# Designing an antibody against a phage terminase ATPase subunit

An antibody at this site had to cover a mostly helical surface on which acidic side chains lay beside leucines and a tryptophan. Burying hydrophobic surface is favorable, but burying a carboxylate without a partner costs energy. The target was the ATPase subunit of a phage terminase from Salmonella enterica I, possibly just one domain of it. All structures and binding changes described here came from computation, not experiment.

Target sequence: MAKYSDELKEAARTLYIKSWTPKDIAQELNIPPRTIYHWADVGKWASLLPVESVENVIARRIDPCC

Starting antibody Fv: VH: QVQLQESGPGLVKPSETLSLTCTVSGGSISGNYIYWGWIRQPPGKGLEWIGSIDSSGSTNYNPSLKSRVTISVDTSKNQFSLKMNSMTAADTAVYYCARILWLPLPYYYGSYLTLFGYWGQGTLVTVSS VL: QSALTQPPSVSGAPGQRVAISCTGSSANIGGGGSVHWYQQLPRTAPKLLIYGNSNRPSGVPDRFSGSQSGTSASLVITGLQPEDEADYFCQSFDPSSKSEVFGTGTKVTVL

Computed backbone of the complex, before any changes:
């Protein structure tokens, strides 16, 4: 069985699209940050962001748990 | 860590207006999908949501209380407030402020997640002549 | 709006299992609203215990579990401990009235 529900993954994705950092998402949803980074990488969540500063995009990728 | 603190009078006379303020520290009152709520609990009874506000001033109120409740926000002070008119003995309760994550989940056909993750310690308001 | 219905009390001996039901309607739990659970120890603020039907925040023991089916949800406490004696509230959202809805509350007594 998957450790986290698809509903919880959608919650994380929705926050990510609204420019929440993976660290803040992880804290809010009590999910390990590396899980957020993994979901974002597999699901290509960065391609869903509006155009914004490179700093914001890099911060989400550079703070991995693993 | 976000922290909330209620302030205001603990005693209100019947027919008068209750006015409470919640001060938010350890984080900004502004944020996507963040709402700020008031909840009350009469002694020995359950929790009743009064209403919520976001940093833009958009409000939702409990329909049973809406006619006498006003919630406001002051982002410059990182505070939000409750006014409740025409207080009666039935309004005696502990009043809590809280931070609410309100998250629509459109890929699950109108599913949503609304949770009260952070609460103030509560303040007892007694309505007595 | 109508509160979510919970039994007023449940009890169990230490080490036993108790379950708390939370019954809503198609307007809230049955309408796709997640169910959250709060523990309230005497004279303290409620504390988030379970969210999104079944997820445990950091620091919540794994003897607490939640589930949702149809218009109802359940909180289960296994291995009941004396410190679990508290009031428990479920909560969901009603999108038609844009209202946050709490349950009527359940007092758990440890015998």
């Amino acid at each position: 069985m998957a450790k986290y529900s698809d509903e919880l993954k959608e919650a994380a994705r929705t926050l990510y699209i609204k420019s929440w950092t993976p660290k803040d998402i992880a804290q809010e949803l009590n999910i390990p940050p590396r899980t957020i980074y993994h979901w974002a990488d597999v699901g290509k969540w960065a391609s869903l962001l509006p155009v914004e500063s490179v700093e914001n995009v890099i911060a989400r990728r550079i703070d991995p748990c693993c | 860590q976000v922290q909330l603190q209620e302030s205001g009078p603990g005693l209100v006379k019947p027919s008068e207006t209750l006015s409470l303020t919640c001060t938010v520290s350890g984080g900004s009152i502004s944020g996507n999908y963040i709402y700020w709520g008031w909840i009350r609990q009469p002694p020995g009874k359950g929790l009743e949501w009064i209403g919520s506000i976001d940093s833009s001033g958009s409000t939702n109120y409990n329909p049973s209380l809406k006619s006498r409740v006003t919630i406001s926000v002051d982002t410059s002070k990182n505070q939000f407030s409750l006014k409740m008119n025409s207080m009666t003995a039935a309004d005696t309760a502990v009043y809590y402020c809280a931070r609410i994550l309100w998250l629509p989940l459109p890929y699950y056909y109108g599913s949503y997640l609304t949770l009260f993750g952070y609460w103030g310690q509560g303040t007892l308001v007694t309505v007595s002549s | 709006q109508s509160a979510l219905t919970q039994p007023p009390s449940v009890s169990g001996a230490p080490g036993q299992r108790v379950a708390i039901s939370c019954t809503g309607s198609s307007a809230n739990i049955g309408g796709g609203g997640s169910v959250h659970w709060y523990q309230q120890l005497p004279r303290t603020a409620p504390k988030l215990l379970i969210y999104g039907n079944s997820n445990r925040p950091s620091g919540v023991p794994d003897r607490f579990s939640g589930s949702q089916s149809g218009t109802s949800a359940s909180l289960v406490i296994t291995g009941l401990q004396p410190e679990d004696e508290a009031d428990y509230f479920c909560q969901s959202f009603d999108p038609s009235s844009k209202s946050e809805v709490f349950g009527t509350g359940t007092k758990v007594t440890v015998l």

Antibody residues are marked HC (heavy chain) or LC (light chain) and numbered sequentially along each chain; unmarked residues belong to the target. Each variant was built on and compared with the current lead, initially the starting antibody.

## HC p.Ile34Met + p.Tyr108Lys

HC Ile34, in CDR-H1, rested against Trp20. HC Tyr108, in CDR-H3, lay along Asp6, Glu7 and Glu10 and hydrogen-bonded to the Asp6 backbone. Predicted binding was weaker with both replaced, and the variant could not be placed reliably. Lysine might seem suited to an acidic patch, but either substitution could have been responsible.

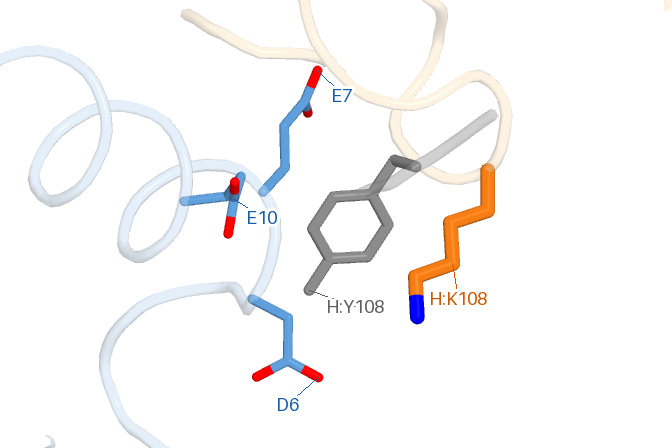
HC p.Tyr108Lys beside Asp6, Glu7 and Glu10, with the old side chain gray, the new one orange and target residues blue. In every panel, a dashed line is a polar contact in that particular model; the text counts only contacts that most of the models share.

## HC p.Ile34Leu + p.Leu103Tyr + p.Leu105Phe

HC Ile34 touched Trp20, while in CDR-H3, HC Leu103 covered Ala11, Thr14 and Leu15, and HC Leu105 met Glu7, Glu10 and Ala11. Predicted affinity decreased sharply, leaving no dependable binding geometry. Two aromatic rings may have crowded the helix, although no substitution was isolated.

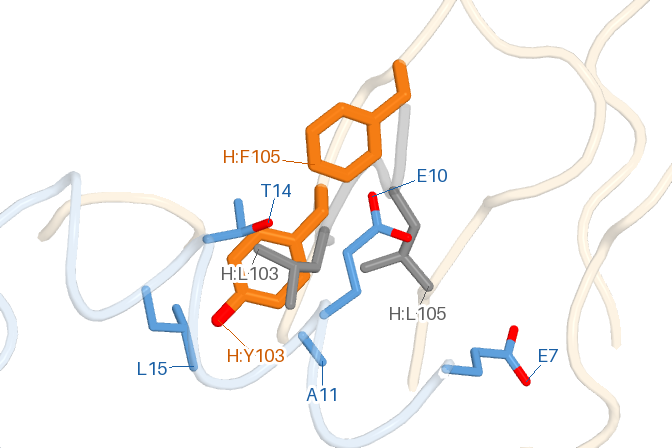
HC p.Leu103Tyr + p.Leu105Phe, overlaid on the lead's pose, with Glu7, Glu10, Ala11, Thr14 and Leu15.

## HC p.Tyr107Asn + p.Tyr108His and LC p.Tyr51Pro

HC Tyr107 hydrogen-bonded to Glu10 and Arg13, and HC Tyr108 spanned the acidic patch. Framework residue LC Tyr51 touched Leu8 and Leu29, bonding to the latter's backbone. Predicted binding was essentially unchanged. HC Asn107 and HC His108 both hydrogen-bonded to Glu10, and LC Pro51 retained both leucine contacts. The new bonds may have offset those lost.

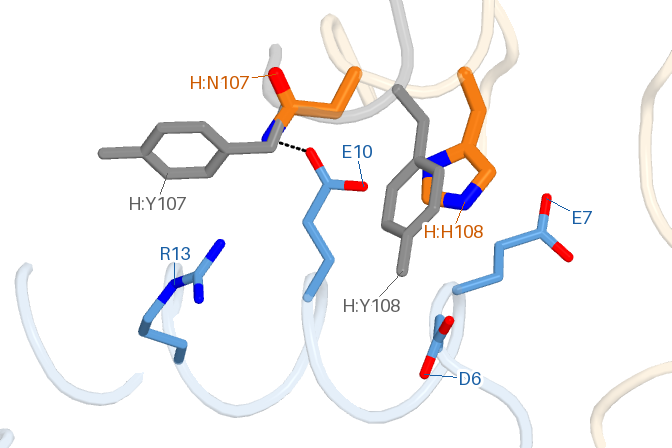
HC p.Tyr107Asn + p.Tyr108His near Asp6, Glu7, Glu10 and Arg13.

## HC p.Arg99Leu

HC Arg99, at the base of CDR-H3, formed a salt bridge with Glu28. The substitution was expected to hurt, and the modelled placement became uncertain. Leucine cannot pair with a carboxylate, so Glu28 probably lost an important partner.

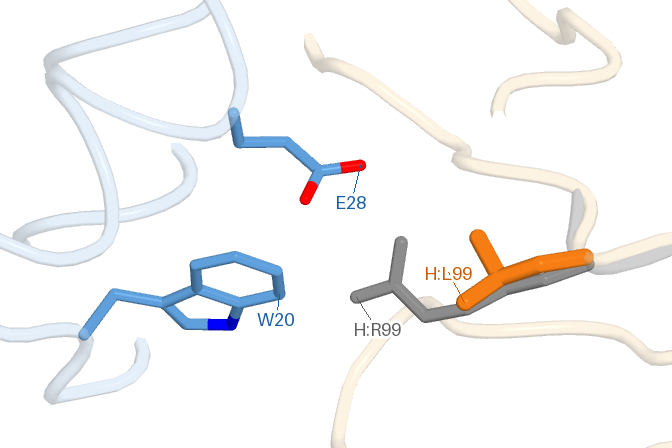
HC p.Arg99Leu, overlaid on the lead's pose, near Trp20 and Glu28.

## HC p.Arg99His + p.Ser111Lys + p.Tyr118Phe

HC Arg99 paired with Glu28, whereas HC Ser111 only grazed Glu7 and HC Tyr118 brushed Gln27 and Glu28. Predicted affinity decreased, and no trustworthy complex emerged. Histidine, shorter than arginine and mostly neutral, probably could not sustain the salt bridge, though the other substitutions may have contributed.

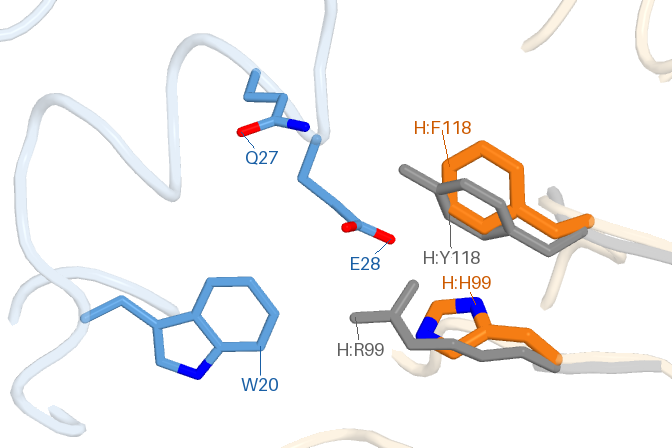
HC p.Arg99His + p.Tyr118Phe, overlaid on the lead's pose, with Trp20, Gln27 and Glu28.

## HC p.Tyr33Trp + p.Leu105Tyr

HC Tyr33, in CDR-H1, leaned on Thr14 and Lys18, and HC Leu105 sat against Glu7, Glu10 and Ala11. Enlarging both gave weaker predicted binding and an unresolved orientation. Excess bulk at either position was a plausible cause.

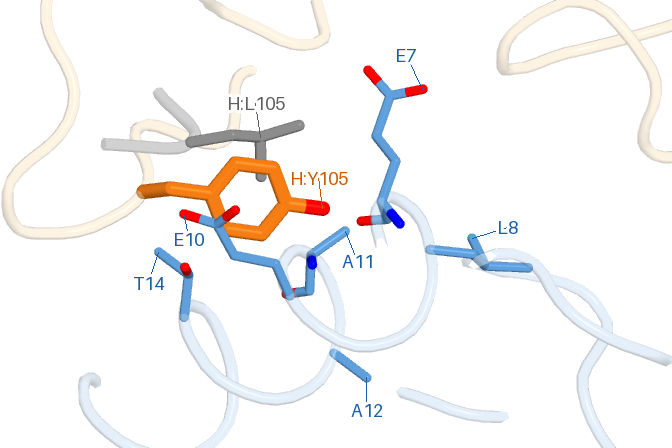
HC p.Leu105Tyr, overlaid on the lead's pose, near Glu7, Glu10, Ala11 and Thr14.

## HC p.Leu105Val

Here only HC Leu105, the contact for Glu7, Glu10 and Ala11, was changed. Valine was expected to hurt, and its contacts could not be assigned with confidence. Being shorter and branched nearer the backbone, it may have failed to reach the surface leucine covered.

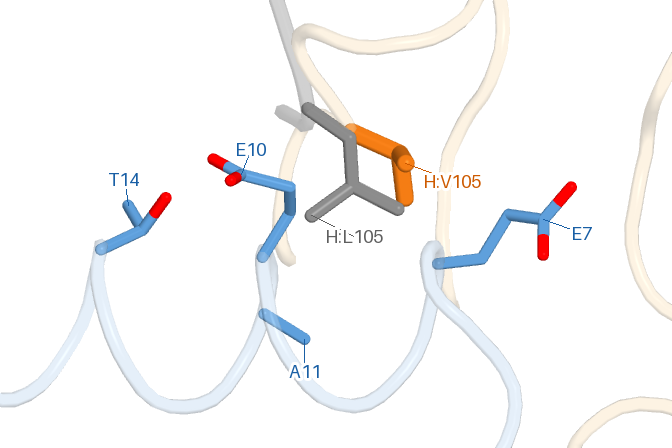
HC p.Leu105Val beside Glu7, Glu10, Ala11 and Thr14.

## LC p.Asn53Val

LC Asn53, in CDR-L2, made only glancing contact with Glu7. Predicted affinity stayed about level. Valine found no lasting partner, and the contacts of LC Tyr51 with the Leu29 side chain and LC Arg56 with Asn30 lapsed, suggesting a forgiving edge of the interface.

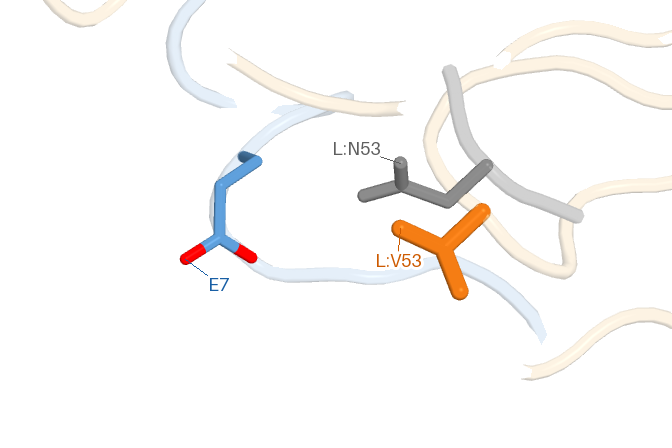
LC p.Asn53Val near Glu7.

## HC p.Ile34Val + p.Arg99Trp

HC Ile34 lay against Trp20, and HC Arg99 balanced the charge of Glu28. Predicted binding was weaker, with no well-defined arrangement. Losing the salt bridge again offered an explanation, but trimming the isoleucine might also have mattered.

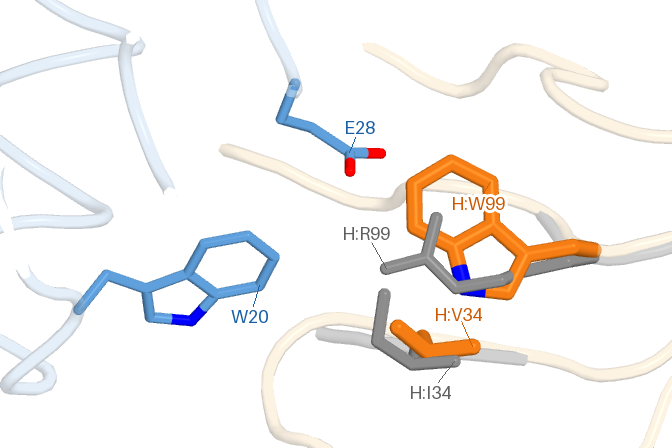
HC p.Ile34Val + p.Arg99Trp, overlaid on the lead's pose, with Trp20 and Glu28.

## HC p.Tyr118Thr

HC Tyr118, at the end of CDR-H3, skimmed Gln27 and Glu28. The substitution was expected neither to help nor to hurt. Threonine made no persistent contact and a few contacts elsewhere faded, so the ring apparently contributed little.

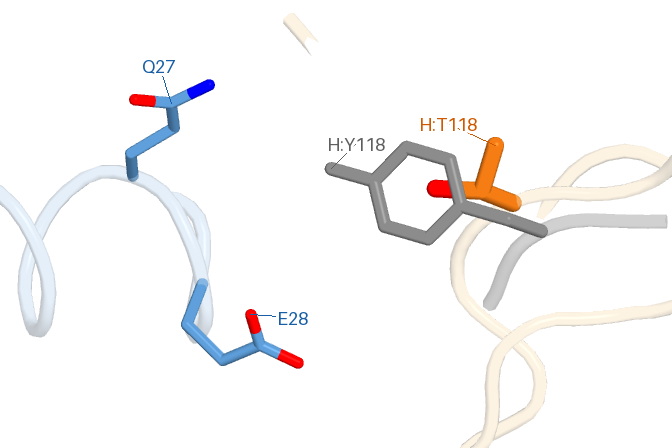
HC p.Tyr118Thr near Gln27 and Glu28.

## HC p.Leu105Lys

HC Leu105 touched Ala11 and two acids, Glu7 and Glu10. With lysine there, predicted affinity decreased steeply and the complex could not be modelled reliably. The leucine probably used Ala11 and the glutamates' methylene groups as a nonpolar surface. Nearby negative charge does not necessarily make a good site for a cation.

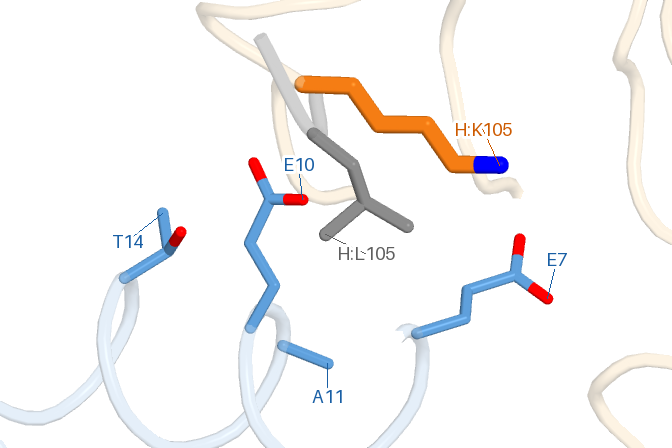
HC p.Leu105Lys, overlaid on the lead's pose, with Glu7, Glu10, Ala11 and Thr14.

## HC p.Asn32Gly and LC p.Lys98Gly + p.Glu100Leu

HC Asn32, in CDR-H1, touched Lys18 and hydrogen-bonded to its backbone. LC Lys98 and LC Glu100, in CDR-L3, had no stable target contacts. Predicted binding was much stronger, and this variant became the current lead. HC Gly32 formed a backbone hydrogen bond to Trp20, while HC Leu101 lost contact with Trp20 and Glu28. Glycine may have let the loop approach differently, but the LC substitutions, still away from the target, could have acted indirectly.

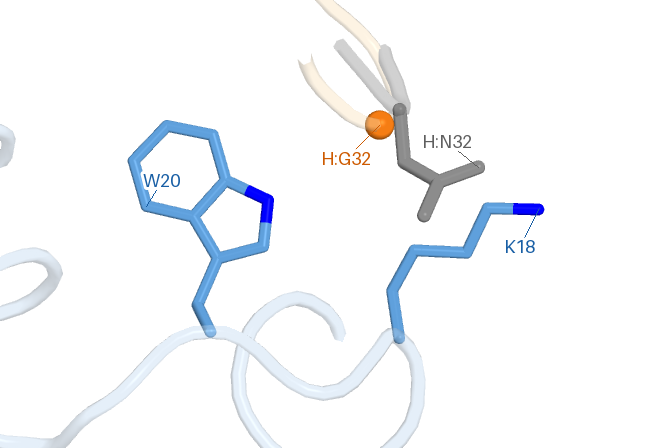
HC p.Asn32Gly near Lys18 and Trp20.

## HC p.Tyr33Gly

HC Tyr33 had rested on Thr14 and Lys18. Removing its side chain was expected to help, and the substitution was carried forward. Glycine scarcely reached Lys18, but HC Pro104 gained a backbone hydrogen bond to Thr14. The ring may have been keeping CDR-H3 from settling against the helix.

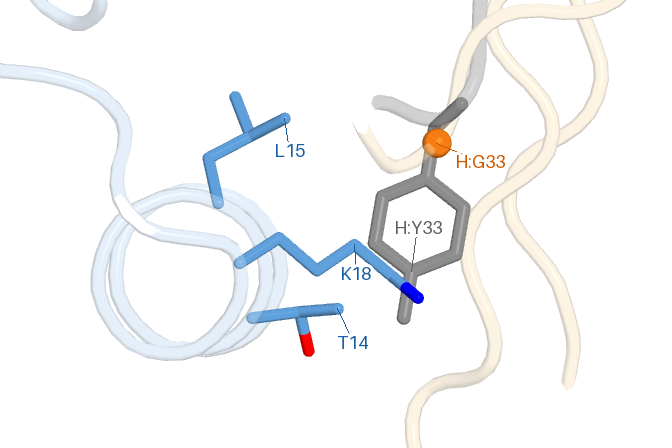
HC p.Tyr33Gly with Thr14, Leu15 and Lys18.

## HC p.Pro104Asn + p.Leu115Met

In CDR-H3, HC Pro104 touched and hydrogen-bonded to Thr14, while HC Leu115 had no regular partner. Predicted affinity increased, making this variant the current lead. HC Asn104 only brushed Thr14, and HC Met115 grazed Glu28. HC Leu101 gained contact with Leu15, but several other contacts disappeared. The contacts did not clearly explain the gain; replacing proline perhaps relaxed the loop.

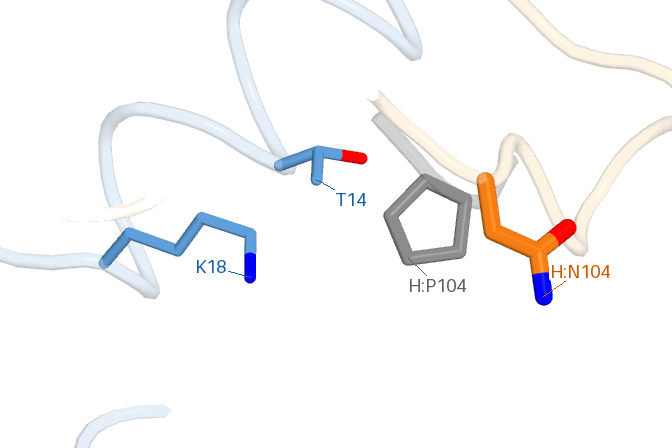
HC p.Pro104Asn near Thr14 and Lys18.

## HC p.Leu101Phe and LC p.Gly98Lys

HC Leu101, in CDR-H3, now sat among Leu15, Trp20 and Glu28. LC Gly98, here reverted to lysine, stood clear of the target. The pair was expected to hurt severely. HC Phe101 kept Leu15 and Glu28 but exchanged Trp20 for Leu29, and LC Lys98 made no stable contact. The ring may have fitted poorly, or the reversion may have undone part of the earlier gain.

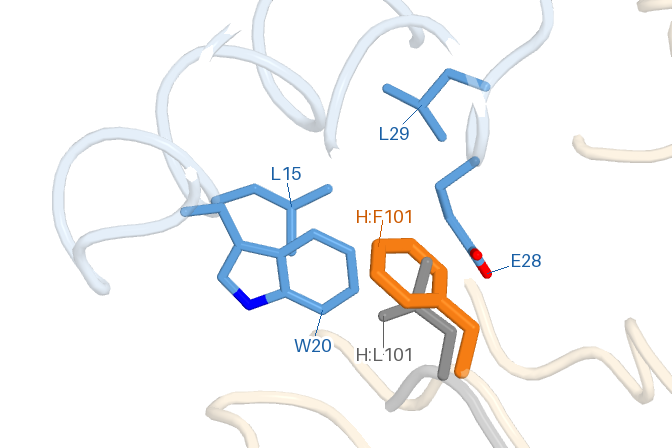
HC p.Leu101Phe among Leu15, Trp20, Glu28 and Leu29.

## HC p.Tyr108Gln + p.Leu113Tyr

HC Tyr108 lay on Asp6 and Glu7, hydrogen-bonding to Asp6 and Glu10, while HC Leu113 just reached Ala11. Predicted binding hardly moved. HC Gln108 disengaged and HC Leu105 and HC Tyr107 lost Glu10, but HC Tyr113 bonded to Glu7 and covered Ala11, and HC Tyr109 met Asp6 and Glu7. The loop seemed to trade one set of contacts for another.

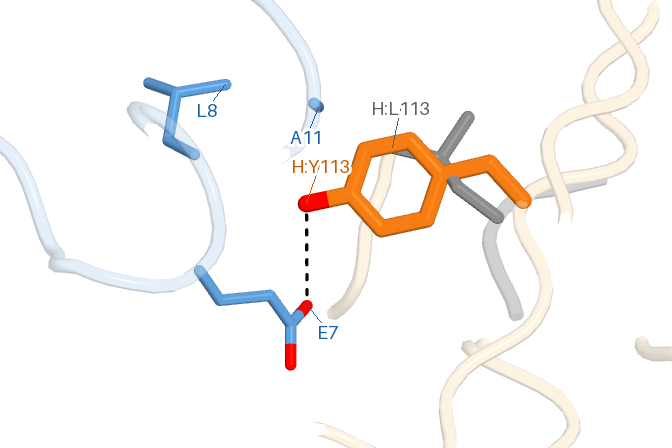
HC p.Leu113Tyr near Glu7, Leu8 and Ala11.

## HC p.Tyr108Phe + p.Leu113Phe

Again the starting points were HC Tyr108 on the acidic patch and HC Leu113 at the edge of Ala11. There was no appreciable change in predicted affinity. HC Phe108 touched Asp6 and Glu10 without hydrogen bonds, and HC Phe113 skimmed Leu29. The tyrosine hydroxyl therefore appeared dispensable.

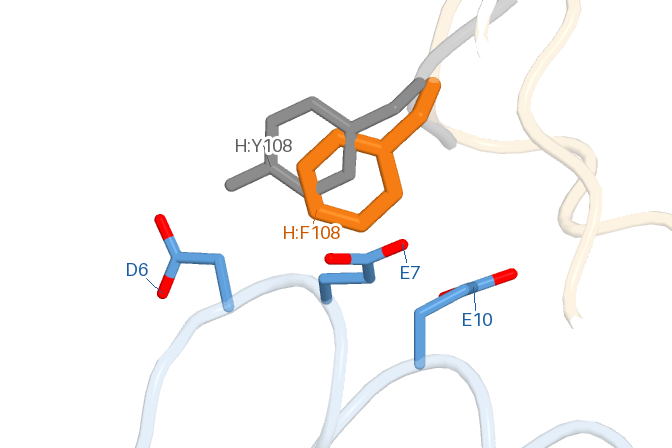
HC p.Tyr108Phe beside Asp6, Glu7 and Glu10.

## HC p.Tyr107Asn and LC p.Asn55Tyr

HC Tyr107 held Glu10 through side-chain contact and a backbone hydrogen bond, and LC Asn55, in CDR-L2, lightly touched Leu8. Predicted binding was similar to the current lead's. HC Asn107 hydrogen-bonded to Glu10, while LC Tyr55 bonded to Ser5 and lay against Leu8. Exposed hydrogen bonds often merely replace bonds to water, which may explain the lack of gain.

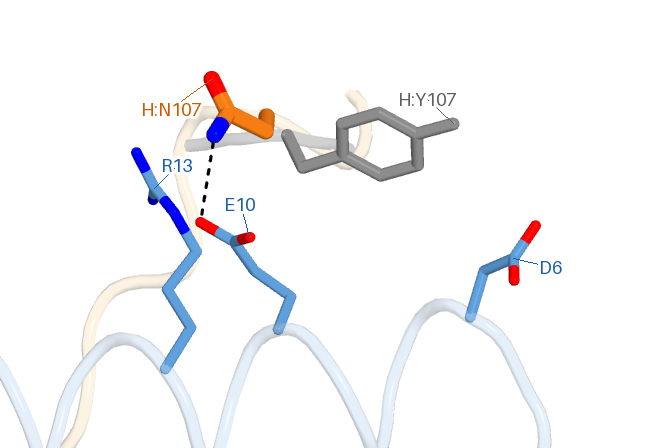
HC p.Tyr107Asn near Asp6, Glu10 and Arg13.

## The resulting design

The best design carried HC p.Asn32Gly + p.Tyr33Gly + p.Pro104Asn + p.Leu115Met and LC p.Lys98Gly + p.Glu100Leu. Its predicted binding was much stronger than the starting antibody's, and its interface was modelled with confidence.

Final sequence: VH: QVQLQESGPGLVKPSETLSLTCTVSGGSISGGGIYWGWIRQPPGKGLEWIGSIDSSGSTNYNPSLKSRVTISVDTSKNQFSLKMNSMTAADTAVYYCARILWLNLPYYYGSYLTMFGYWGQGTLVTVSS VL: QSALTQPPSVSGAPGQRVAISCTGSSANIGGGGSVHWYQQLPRTAPKLLIYGNSNRPSGVPDRFSGSQSGTSASLVITGLQPEDEADYFCQSFDPSSGSLVFGTGTKVTVL

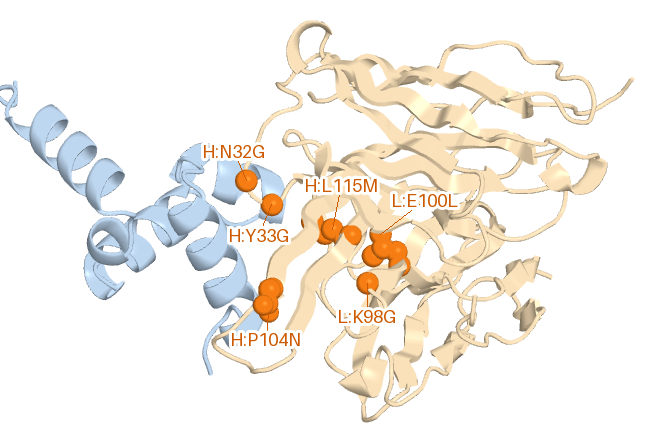
The whole final complex, with the target pale blue, the antibody pale orange and side chains differing from the start as orange spheres.

## What the predictions favored

The predictions favored a positive charge at HC Arg99 to pair with Glu28, and mid-sized aliphatic side chains along the helix: HC Leu101 against Leu15 and Trp20, HC Leu103 against Ala11 and Leu15, and HC Leu105 against Glu10 and Ala11. Evidence was most direct for HC Arg99 and HC Leu105, since the other two, like HC Ile34 on Trp20, were changed only in combinations.

In CDR-H1, the predictions favored minimal bulk, with HC Gly33 apparently making room and HC Gly32 bonding to Trp20 through its backbone. HC Tyr107 and HC Tyr108 covered the acidic patch and LC Tyr51 covered Leu8 and Leu29, but these positions accepted several alternatives, and extra peripheral contacts brought no predicted gain. The changes to avoid were removing the salt bridge, shortening or charging HC Leu105 and, less certainly, replacing the central leucines with aromatic rings.